# Designing a minibinder against the toxin RelE

A tyrosine on a loop is the landmark of this site on the addiction module toxin RelE from Actinomycetes. Beside it runs a helix with lysine and arginine near one end and small, mostly nonpolar side chains toward the other.

The target sequence, which may be one domain of the protein: MRTGPSSDDAHEVVYFRRHSDDDPQQISPGRAFLRDVCPLKVRSTMRSVLAAVAAAPPKRFAGGGYWEAMKGDMASWYEVRVDGPRRHHYRLFCLLDYAAEGVEKPLLVVVTGLDKPFRTVLSDGDYQAVRDLGEEYRKRNPRSTQ

The starting design, a 67-residue minibinder: MKKLSKKQFIEIQGDVFAEFYNLSKKEAKKILNRFYKEEFPDFDEDIKDEDVEAFFKLIIKLYKKEQ

Predicted complex (target, then binder):
């Protein structure tokens, strides 16, 4: 068991990839969201926020609007928050991982993303789907990433 | 594959940089433009969008080093 990385260290950005036992196509939901759903400006902004936050480190920089710690049933989750064209909010849902085997740095894990119109809320079912993907990520070590 | 021009990179990343380092957008874009020119003087292609994170990460590292 290696010495665990600190929340004060710079993090490495990684993307969850579904294990073949869960998804024969082994989709990386965060990458697919960035590639297929986000307009170029939103996608580029998301990538820049991830880079900035990972270097910051992530726990100390939460609360600036782009990067927020989530609450309630989503406690321990973080989200990247970007607004895009056509009055849509774009969100990446992330975990911080200090227990991944075979890595030297703490991980900032992009798990999945969703978009929604302004002045709407994601459903309890949407959040449950996010948490279910987080459980897929956590149940395997070494982690499944792409 | 979508790419960003240098101008798009500076505009978009400048907004993020300004927020994280508490700068005006104008000041942030000036700083980004300087580091871009210093670190990529021979780079004559548009930036692949998947490479934005790495480019921006390098600029952050350089900026923090100067501070």
């Amino acid at each position: 068991m290696r010495t665990g990385p600190s929340s004060d260290d710079a993090h490495e950005v990684v993307y969850f990839r579904r294990h073949s036992d869960d998804d024969p196509q082994q989709i990386s939901p965060g990458r697919a969201f960035l590639r297929d759903v986000c307009p170029l400006k939103v996608r580029s902004t998301m990538r820049s926020v991830l880079a900035a936050v990972a270097a910051a480190p992530p726990k100390r920089f939460a609360g600036g609007g782009y990067w927020e710690a989530m609450k309630g049933d989503m406690a321990s989750w973080y989200e990247v928050r970007v607004d895009g064209p056509r009055r849509h909010h774009y969100r990446l849902f992330c975990l911080l991982d200090y227990a991944a085997e075979g890595v030297e740095k703490p991980l900032l894990v992009v798990v999945t993303g969703l978009d929604k119109p302004f002045r709407t809320v994601l459903s309890d079912g949407d959040y449950q789907a996010v948490r279910d993907l987080g459980e897929e990520y956590r149940k395997r070590n070494p982690r499944s990433t792409q | 594959m979508k790419k960003l021009s240098k101008k798009q990179f500076i505009e978009i990343q400048g907004d993020v940089f300004a927020e994280f380092y508490n700068l005006s957008k104008k000041e942030a874009k000036k700083i980004l433009n300087r580091f871009y020119k210093e670190e990529f003087p021979d780079f004559d292609e548009d930036i692949k969008d998947e490479d934005v994170e790495a480019f921006f990460k390098l600029i952050i590292k350089l900026y923090k080093k100067e501070q």

All structures and binding outcomes here were computed by a model, not measured. Each variant was made from the running best and compared with it.

## 1. Aspartate 15 to arginine

The first edit changed aspartate 15 to arginine in the binder's first helix, where the aspartate had only grazed target Tyr66. Predicted affinity was essentially unchanged, and the starting design stayed. Arg15 lay near the like charge of target Lys41 at no evident cost, suggesting that charge mattered little at this edge.

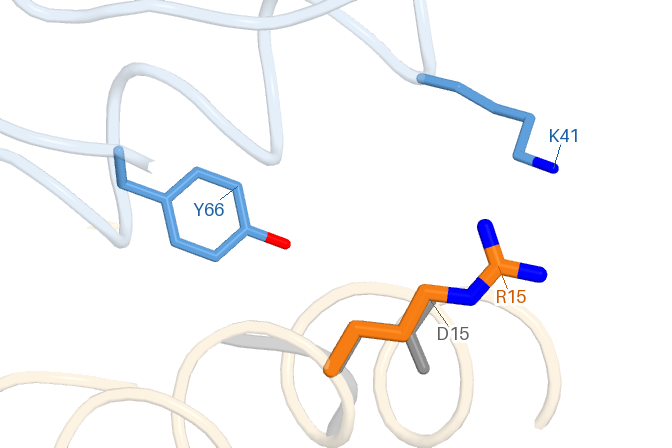
Aspartate 15 to arginine, with the old side chain in gray, the new one in orange, and target Lys41 and Tyr66 in blue. Dashes in these pictures mark polar contacts in a single prediction; the text follows the consensus of the predictions, so the two can differ.

## 2. Aspartate 15 to valine

The same peripheral position beside target Tyr66 was edited again, aspartate 15 to valine. The predicted loss was large, and the edit was dropped. The binder could no longer be placed reliably, so no contacts explained the result. One possibility is that valine, which branches close to the backbone, suited this helix poorly.

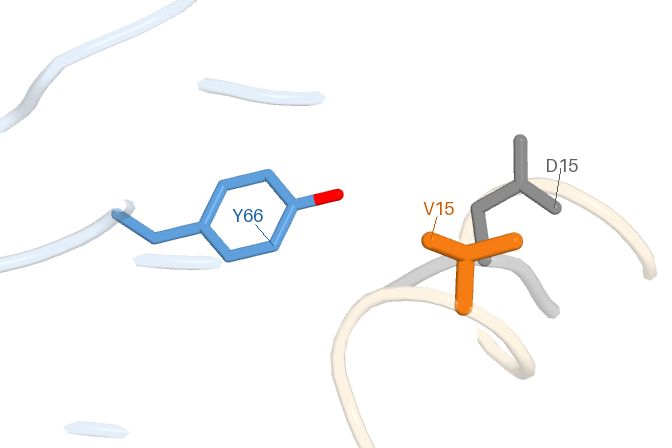
Aspartate 15 to valine, with target Tyr66.

## 3. Edits at positions 16, 49 and 53

This variant combined valine 16 to leucine, aspartate 49 to asparagine and glutamate 53 to tryptophan. In the binder's first helix, Val16 had rested against target Ser48, Val49 and Tyr66. In its third, Asp49 had touched target Leu40 and formed salt bridges with Arg43 and Arg47, while Glu53 met target Val13.

Predicted affinity decreased sharply, and none of the edits was kept. No dependable bound structure emerged. Added bulk or lost negative charge could have contributed, but the effects could not be separated.

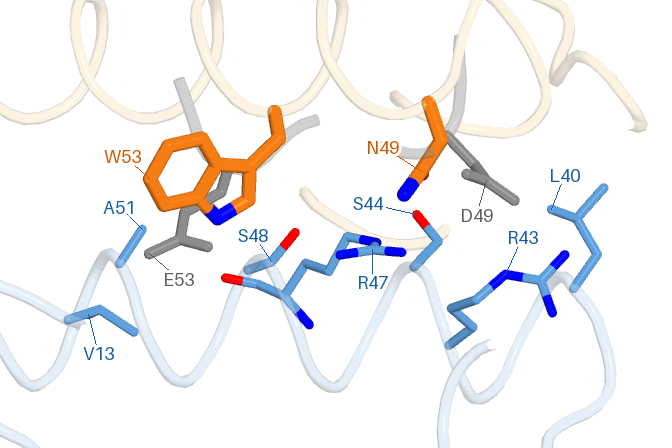
Glutamate 53 to tryptophan and aspartate 49 to asparagine, laid onto the earlier design's pose, with target residues including Val13, Arg43 and Arg47.

## 4. Glutamine 13 to alanine

Next came glutamine 13 to alanine, replacing a residue in the binder's first helix that had hydrogen bonded to target Ser44 and Ser48. The result was a large predicted gain, and this variant became the running best.

Ala13 made only faint contact with target Ser48. A plausible reading is that a smaller side chain let the helices settle together more comfortably. Interface hydrogen bonds replace bonds to water, so they do not always repay the cost of confining a long polar side chain.

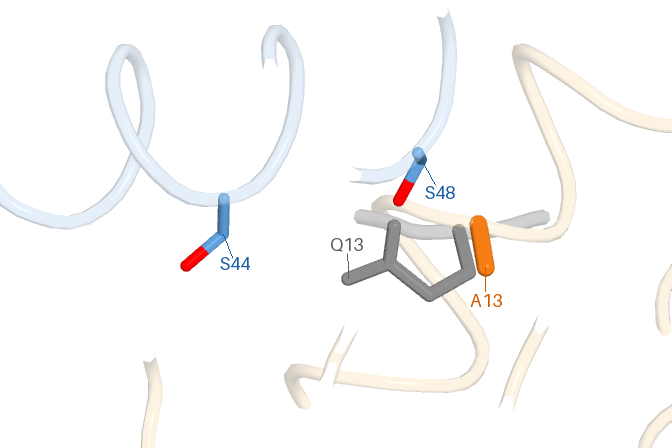
Glutamine 13 to alanine, with target Ser44 and Ser48.

## 5. Phenylalanine 20 to tryptophan

Changing phenylalanine 20 to tryptophan enlarged a ring on the binder's first helix that had nestled among target Val49, Ala52, Val53, Phe61 and Tyr66. The predicted effect was negative, so Phe20 stayed.

Trp20 still met target Ala52 and Phe61, but traded Val49, Val53 and Tyr66 for Ala55 and Ala56. The larger ring probably could not sit as deeply in this hydrophobic pocket.

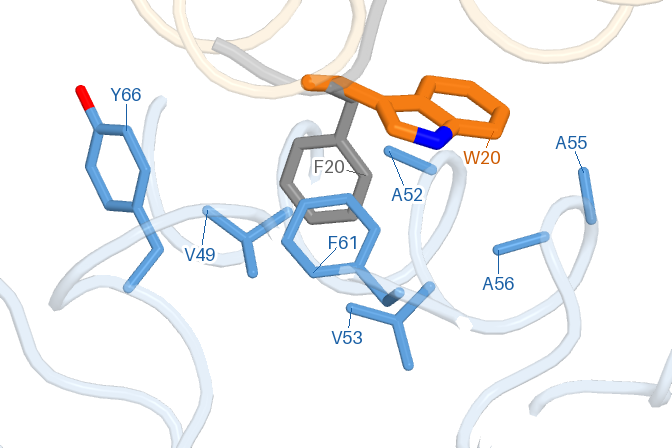
Phenylalanine 20 to tryptophan, with target Val49, Ala52, Val53, Ala55, Ala56, Phe61 and Tyr66.

## 6. Lysine 2 to asparagine

In the binder's N-terminal loop, lysine 2 to asparagine replaced a side chain that had leaned on target Leu40. Predicted affinity increased, and the edit joined the running best. Asn2 only brushed target Leu40 and Arg43, so new packing was an unlikely cause. Removing a positive charge near this basic end of the target helix may have helped.

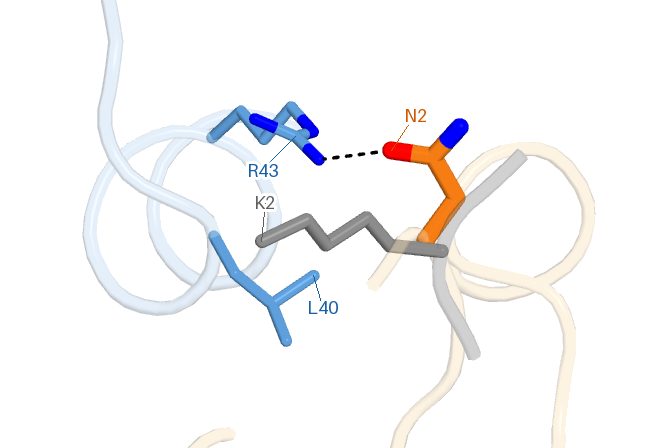
Lysine 2 to asparagine, with target Leu40 and Arg43.

## 7. Edits at positions 1, 13 and 41

Methionine 1 to asparagine, alanine 13 to threonine and proline 41 to glycine arrived together. Binder Met1 had lightly touched target Leu40 and Arg43, and Ala13 had grazed target Ser48. Pro41, in a binder loop, had no lasting contact with the target.

The combination gave a predicted gain and was carried forward whole. Asn1 made a backbone hydrogen bond to target Arg43, Thr13 still only skimmed target Ser48, and Gly41 formed no stable contact. The new bond or a more flexible loop might have helped, but no single edit could be credited.

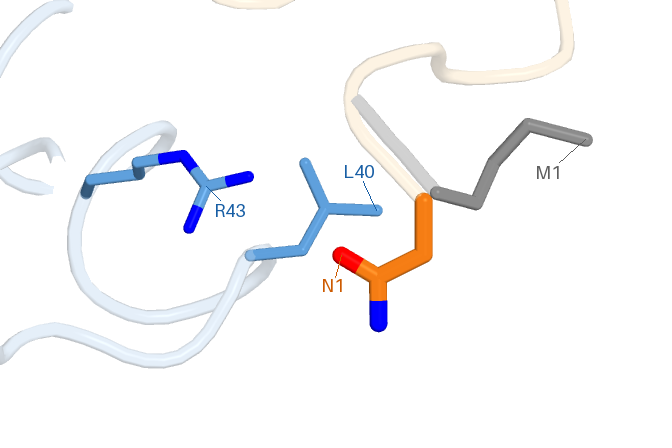
Methionine 1 to asparagine, with target Leu40 and Arg43.

## 8. Phenylalanine 20 to tyrosine

Phenylalanine 20 to tyrosine added a hydroxyl to the binder ring seated among target Val49, Ala52, Val53, Phe61 and Tyr66. Predicted affinity decreased, and the edit was discarded. Tyr20 lost target Val49 while keeping the others. As with tryptophan, the pocket seemed to resist a larger group, and burying a polar hydroxyl may have added to the cost.

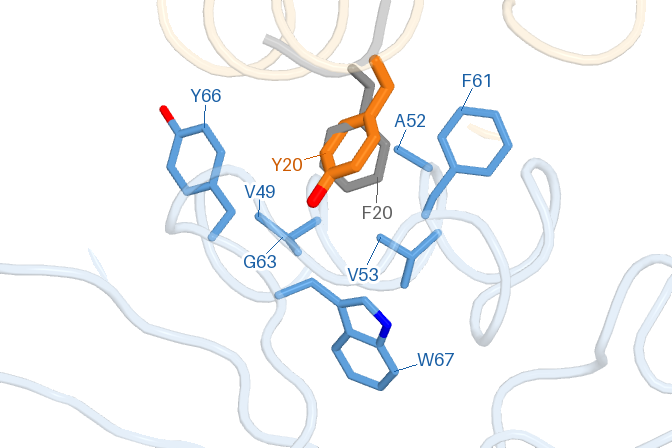
Phenylalanine 20 to tyrosine, with target residues including Val49, Val53, Phe61 and Tyr66.

## 9. Isoleucine 60 to leucine

On the binder's third helix, isoleucine 60 to leucine reshaped a side chain that had rested on target Ala52. The predicted effect was neutral, leaving Ile60 in place. Leu60 reached target Ala51 as well as Ala52, and this alanine surface apparently accepted either branching pattern.

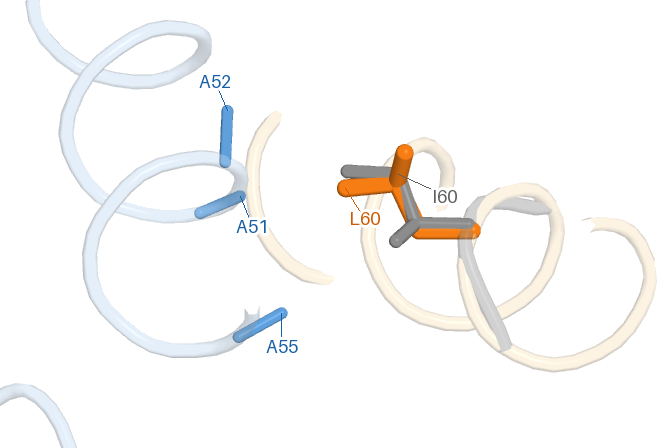
Isoleucine 60 to leucine, with target Ala51, Ala52 and Ala55.

## 10. Glutamate 53 to leucine

Glutamate 53 to leucine removed the charge from a binder residue that by now lay against target Val13, Arg47 and Ala51. Predicted affinity held about level, and Glu53 was retained. Leu53 kept target Val13 and Ala51 but lost Arg47, while binder Ile60 picked up target Ala51. Extra nonpolar contact may have offset the lost contact with arginine.

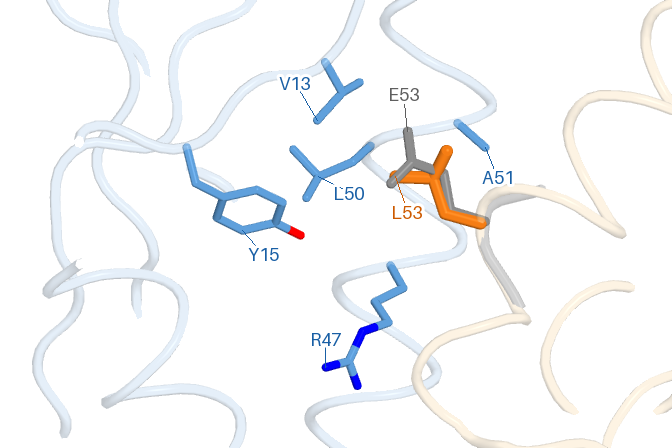
Glutamate 53 to leucine, with target residues including Val13, Arg47 and Ala51.

## 11. Lysine 57 to tryptophan

The edit of lysine 57 to tryptophan, also on the binder's third helix, removed a positive charge close to target Lys105. There was no clear predicted gain or loss, and the running best stood. Trp57 spread over target Ala10, Ala54 and Ala55, but those new contacts were perhaps too shallow to add much.

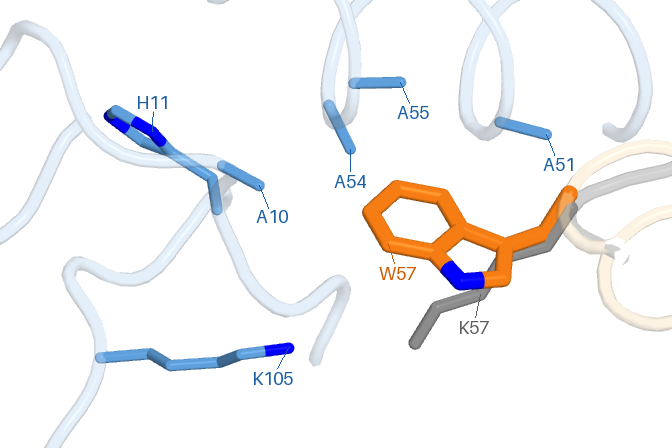
Lysine 57 to tryptophan, with target residues including Ala10, Ala54, Ala55 and Lys105.

## 12. Edits at positions 1, 12 and 49

This variant carried asparagine 1 to aspartate, isoleucine 12 to glutamine and aspartate 49 to tyrosine. Binder Asn1 had made its backbone bond to target Arg43. Ile12, on the first helix, had covered target Lys41, Ser44 and Thr45, and Asp49 had paired with target Arg43 and Arg47.

The predicted effect was strongly negative, and the set was dropped. Asp1 lost the backbone bond. Gln12 touched target Lys41 and hydrogen bonded to Ser44 but left Thr45, while Tyr49 lay against the arginines without salt bridges. Elsewhere, binder Asn2 gained a hydrogen bond to target Arg43, and Glu53 a salt bridge with target Arg47. Polarity at position 12 and bulk at 49 were plausible causes, though neither was isolated.

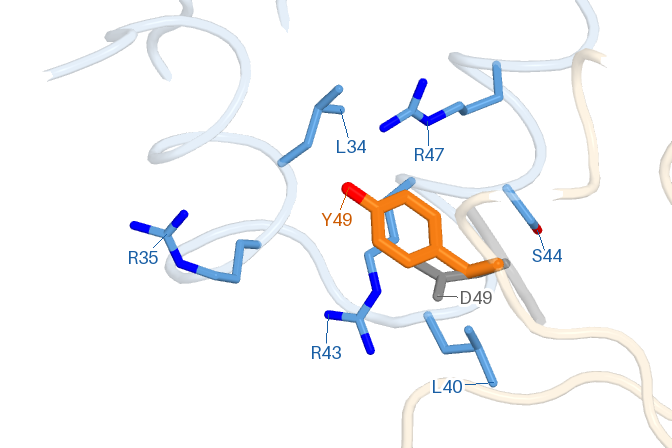
Aspartate 49 to tyrosine, with target residues including Leu40, Arg43, Ser44 and Arg47.

## 13. Asparagine 1 to glycine

Asparagine 1 to glycine trimmed the binder's first residue, which had a backbone hydrogen bond to target Arg43. Predicted affinity hardly moved, so Asn1 remained. Gly1 lost that bond and only brushed target Leu40 and Arg43, which suggested that the bond was not the main source of the predicted gain in variant 7.

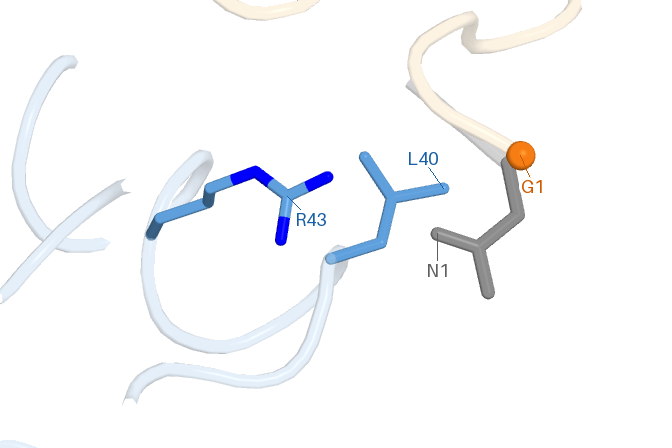
Asparagine 1 to glycine, with target Leu40 and Arg43.

## 14. Aspartate 49 to glutamate

Aspartate 49 to glutamate lengthened the binder acid that had touched target Leu40, formed salt bridges with Arg43 and Arg47, and made a backbone hydrogen bond to Arg47. A predicted loss followed, and Asp49 stayed.

Glu49 preserved all those interactions, and binder Asn2 added a hydrogen bond to target Arg43, so the contacts did not explain the loss. The extra methylene may have strained the fit.

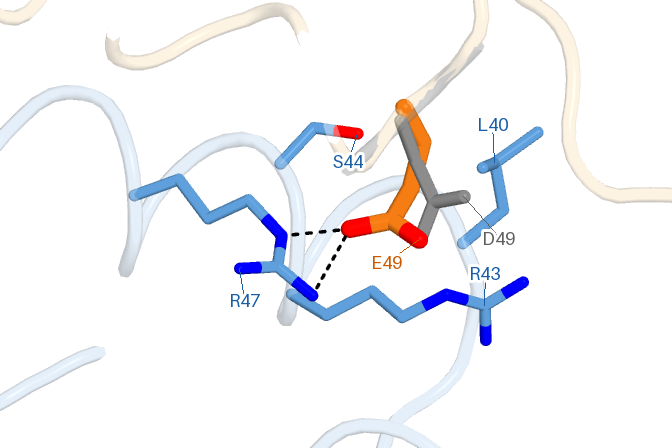
Aspartate 49 to glutamate, with target Leu40, Arg43, Ser44 and Arg47.

## 15. Aspartate 49 to serine

Aspartate 49 to serine put a small neutral group where the binder had paired with target Arg43 and Arg47. Predicted affinity was about the same, and the edit was not adopted.

Ser49 touched target Arg43 and hydrogen bonded to Ser44 and Arg47, while binder Asn2 again bonded to target Arg43. Taken with the glutamate result, this implied that a short polar side chain mattered more here than a negative charge.

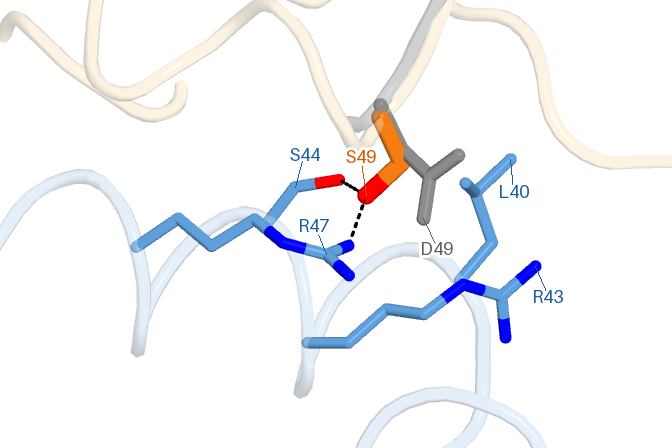
Aspartate 49 to serine, with target Leu40, Arg43, Ser44 and Arg47.

## 16. Phenylalanine 56 to tyrosine

Phenylalanine 56 to tyrosine altered a ring on the binder's third helix that had lain over target Ser48 and Ala51. Predicted affinity decreased steeply, and Phe56 was kept.

Tyr56 met target Ser48 and Ala52, and binder Phe20 lost its contacts with target Val49 and Tyr66. Making room for the hydroxyl probably disturbed the neighboring pocket, which would explain such a large effect from one added oxygen.

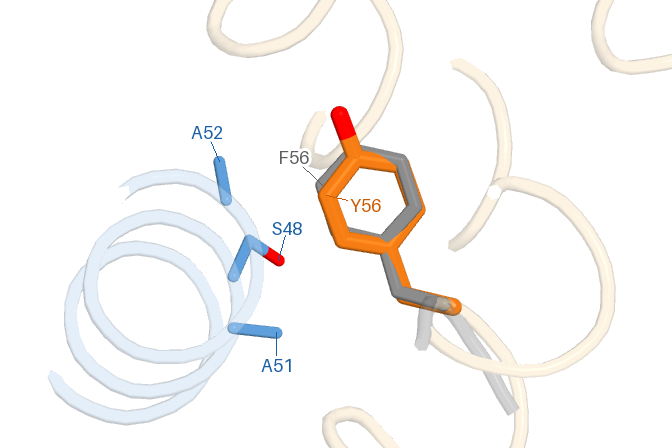
Phenylalanine 56 to tyrosine, with target Ser48, Ala51 and Ala52.

## The best design

Variant 7 was the overall best, with a confidently modelled interface and a large predicted gain over the start. Its net edits were methionine 1 to asparagine, lysine 2 to asparagine, glutamine 13 to threonine (by way of alanine) and proline 41 to glycine.

Its sequence: NNKLSKKQFIEITGDVFAEFYNLSKKEAKKILNRFYKEEFGDFDEDIKDEDVEAFFKLIIKLYKKEQ

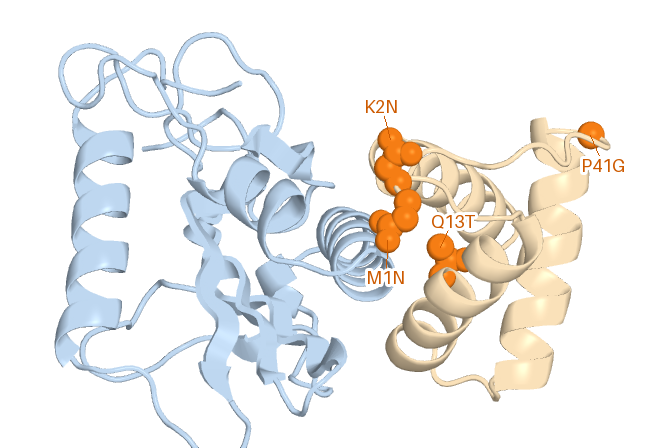
The final complex, with the target in pale blue, the binder in pale orange and side chains that differ from the start as orange spheres.

## What this target wants from a binder

The predictions favored a closely fitted nonpolar face, with binder Ile12, Val16, Phe56 and Ile60 along the target helix and Phe20 in the pocket beside target Phe61 and Tyr66. Plain phenylalanine was preferred at binder positions 20 and 56, while 60 accepted isoleucine or leucine. They also favored a small residue at binder position 13, facing target Ser48, and a short polar one, aspartate or serine, at 49, facing target Arg43 and Arg47. Neutral asparagine was preferred at binder position 2, and positions 1, 53 and 57 tolerated the single edits tried.

The binder residues to avoid, by these predictions, were lysine at 2, glutamine at 13, valine at 15, tyrosine or tryptophan at 20, glutamate at 49 and tyrosine at 56.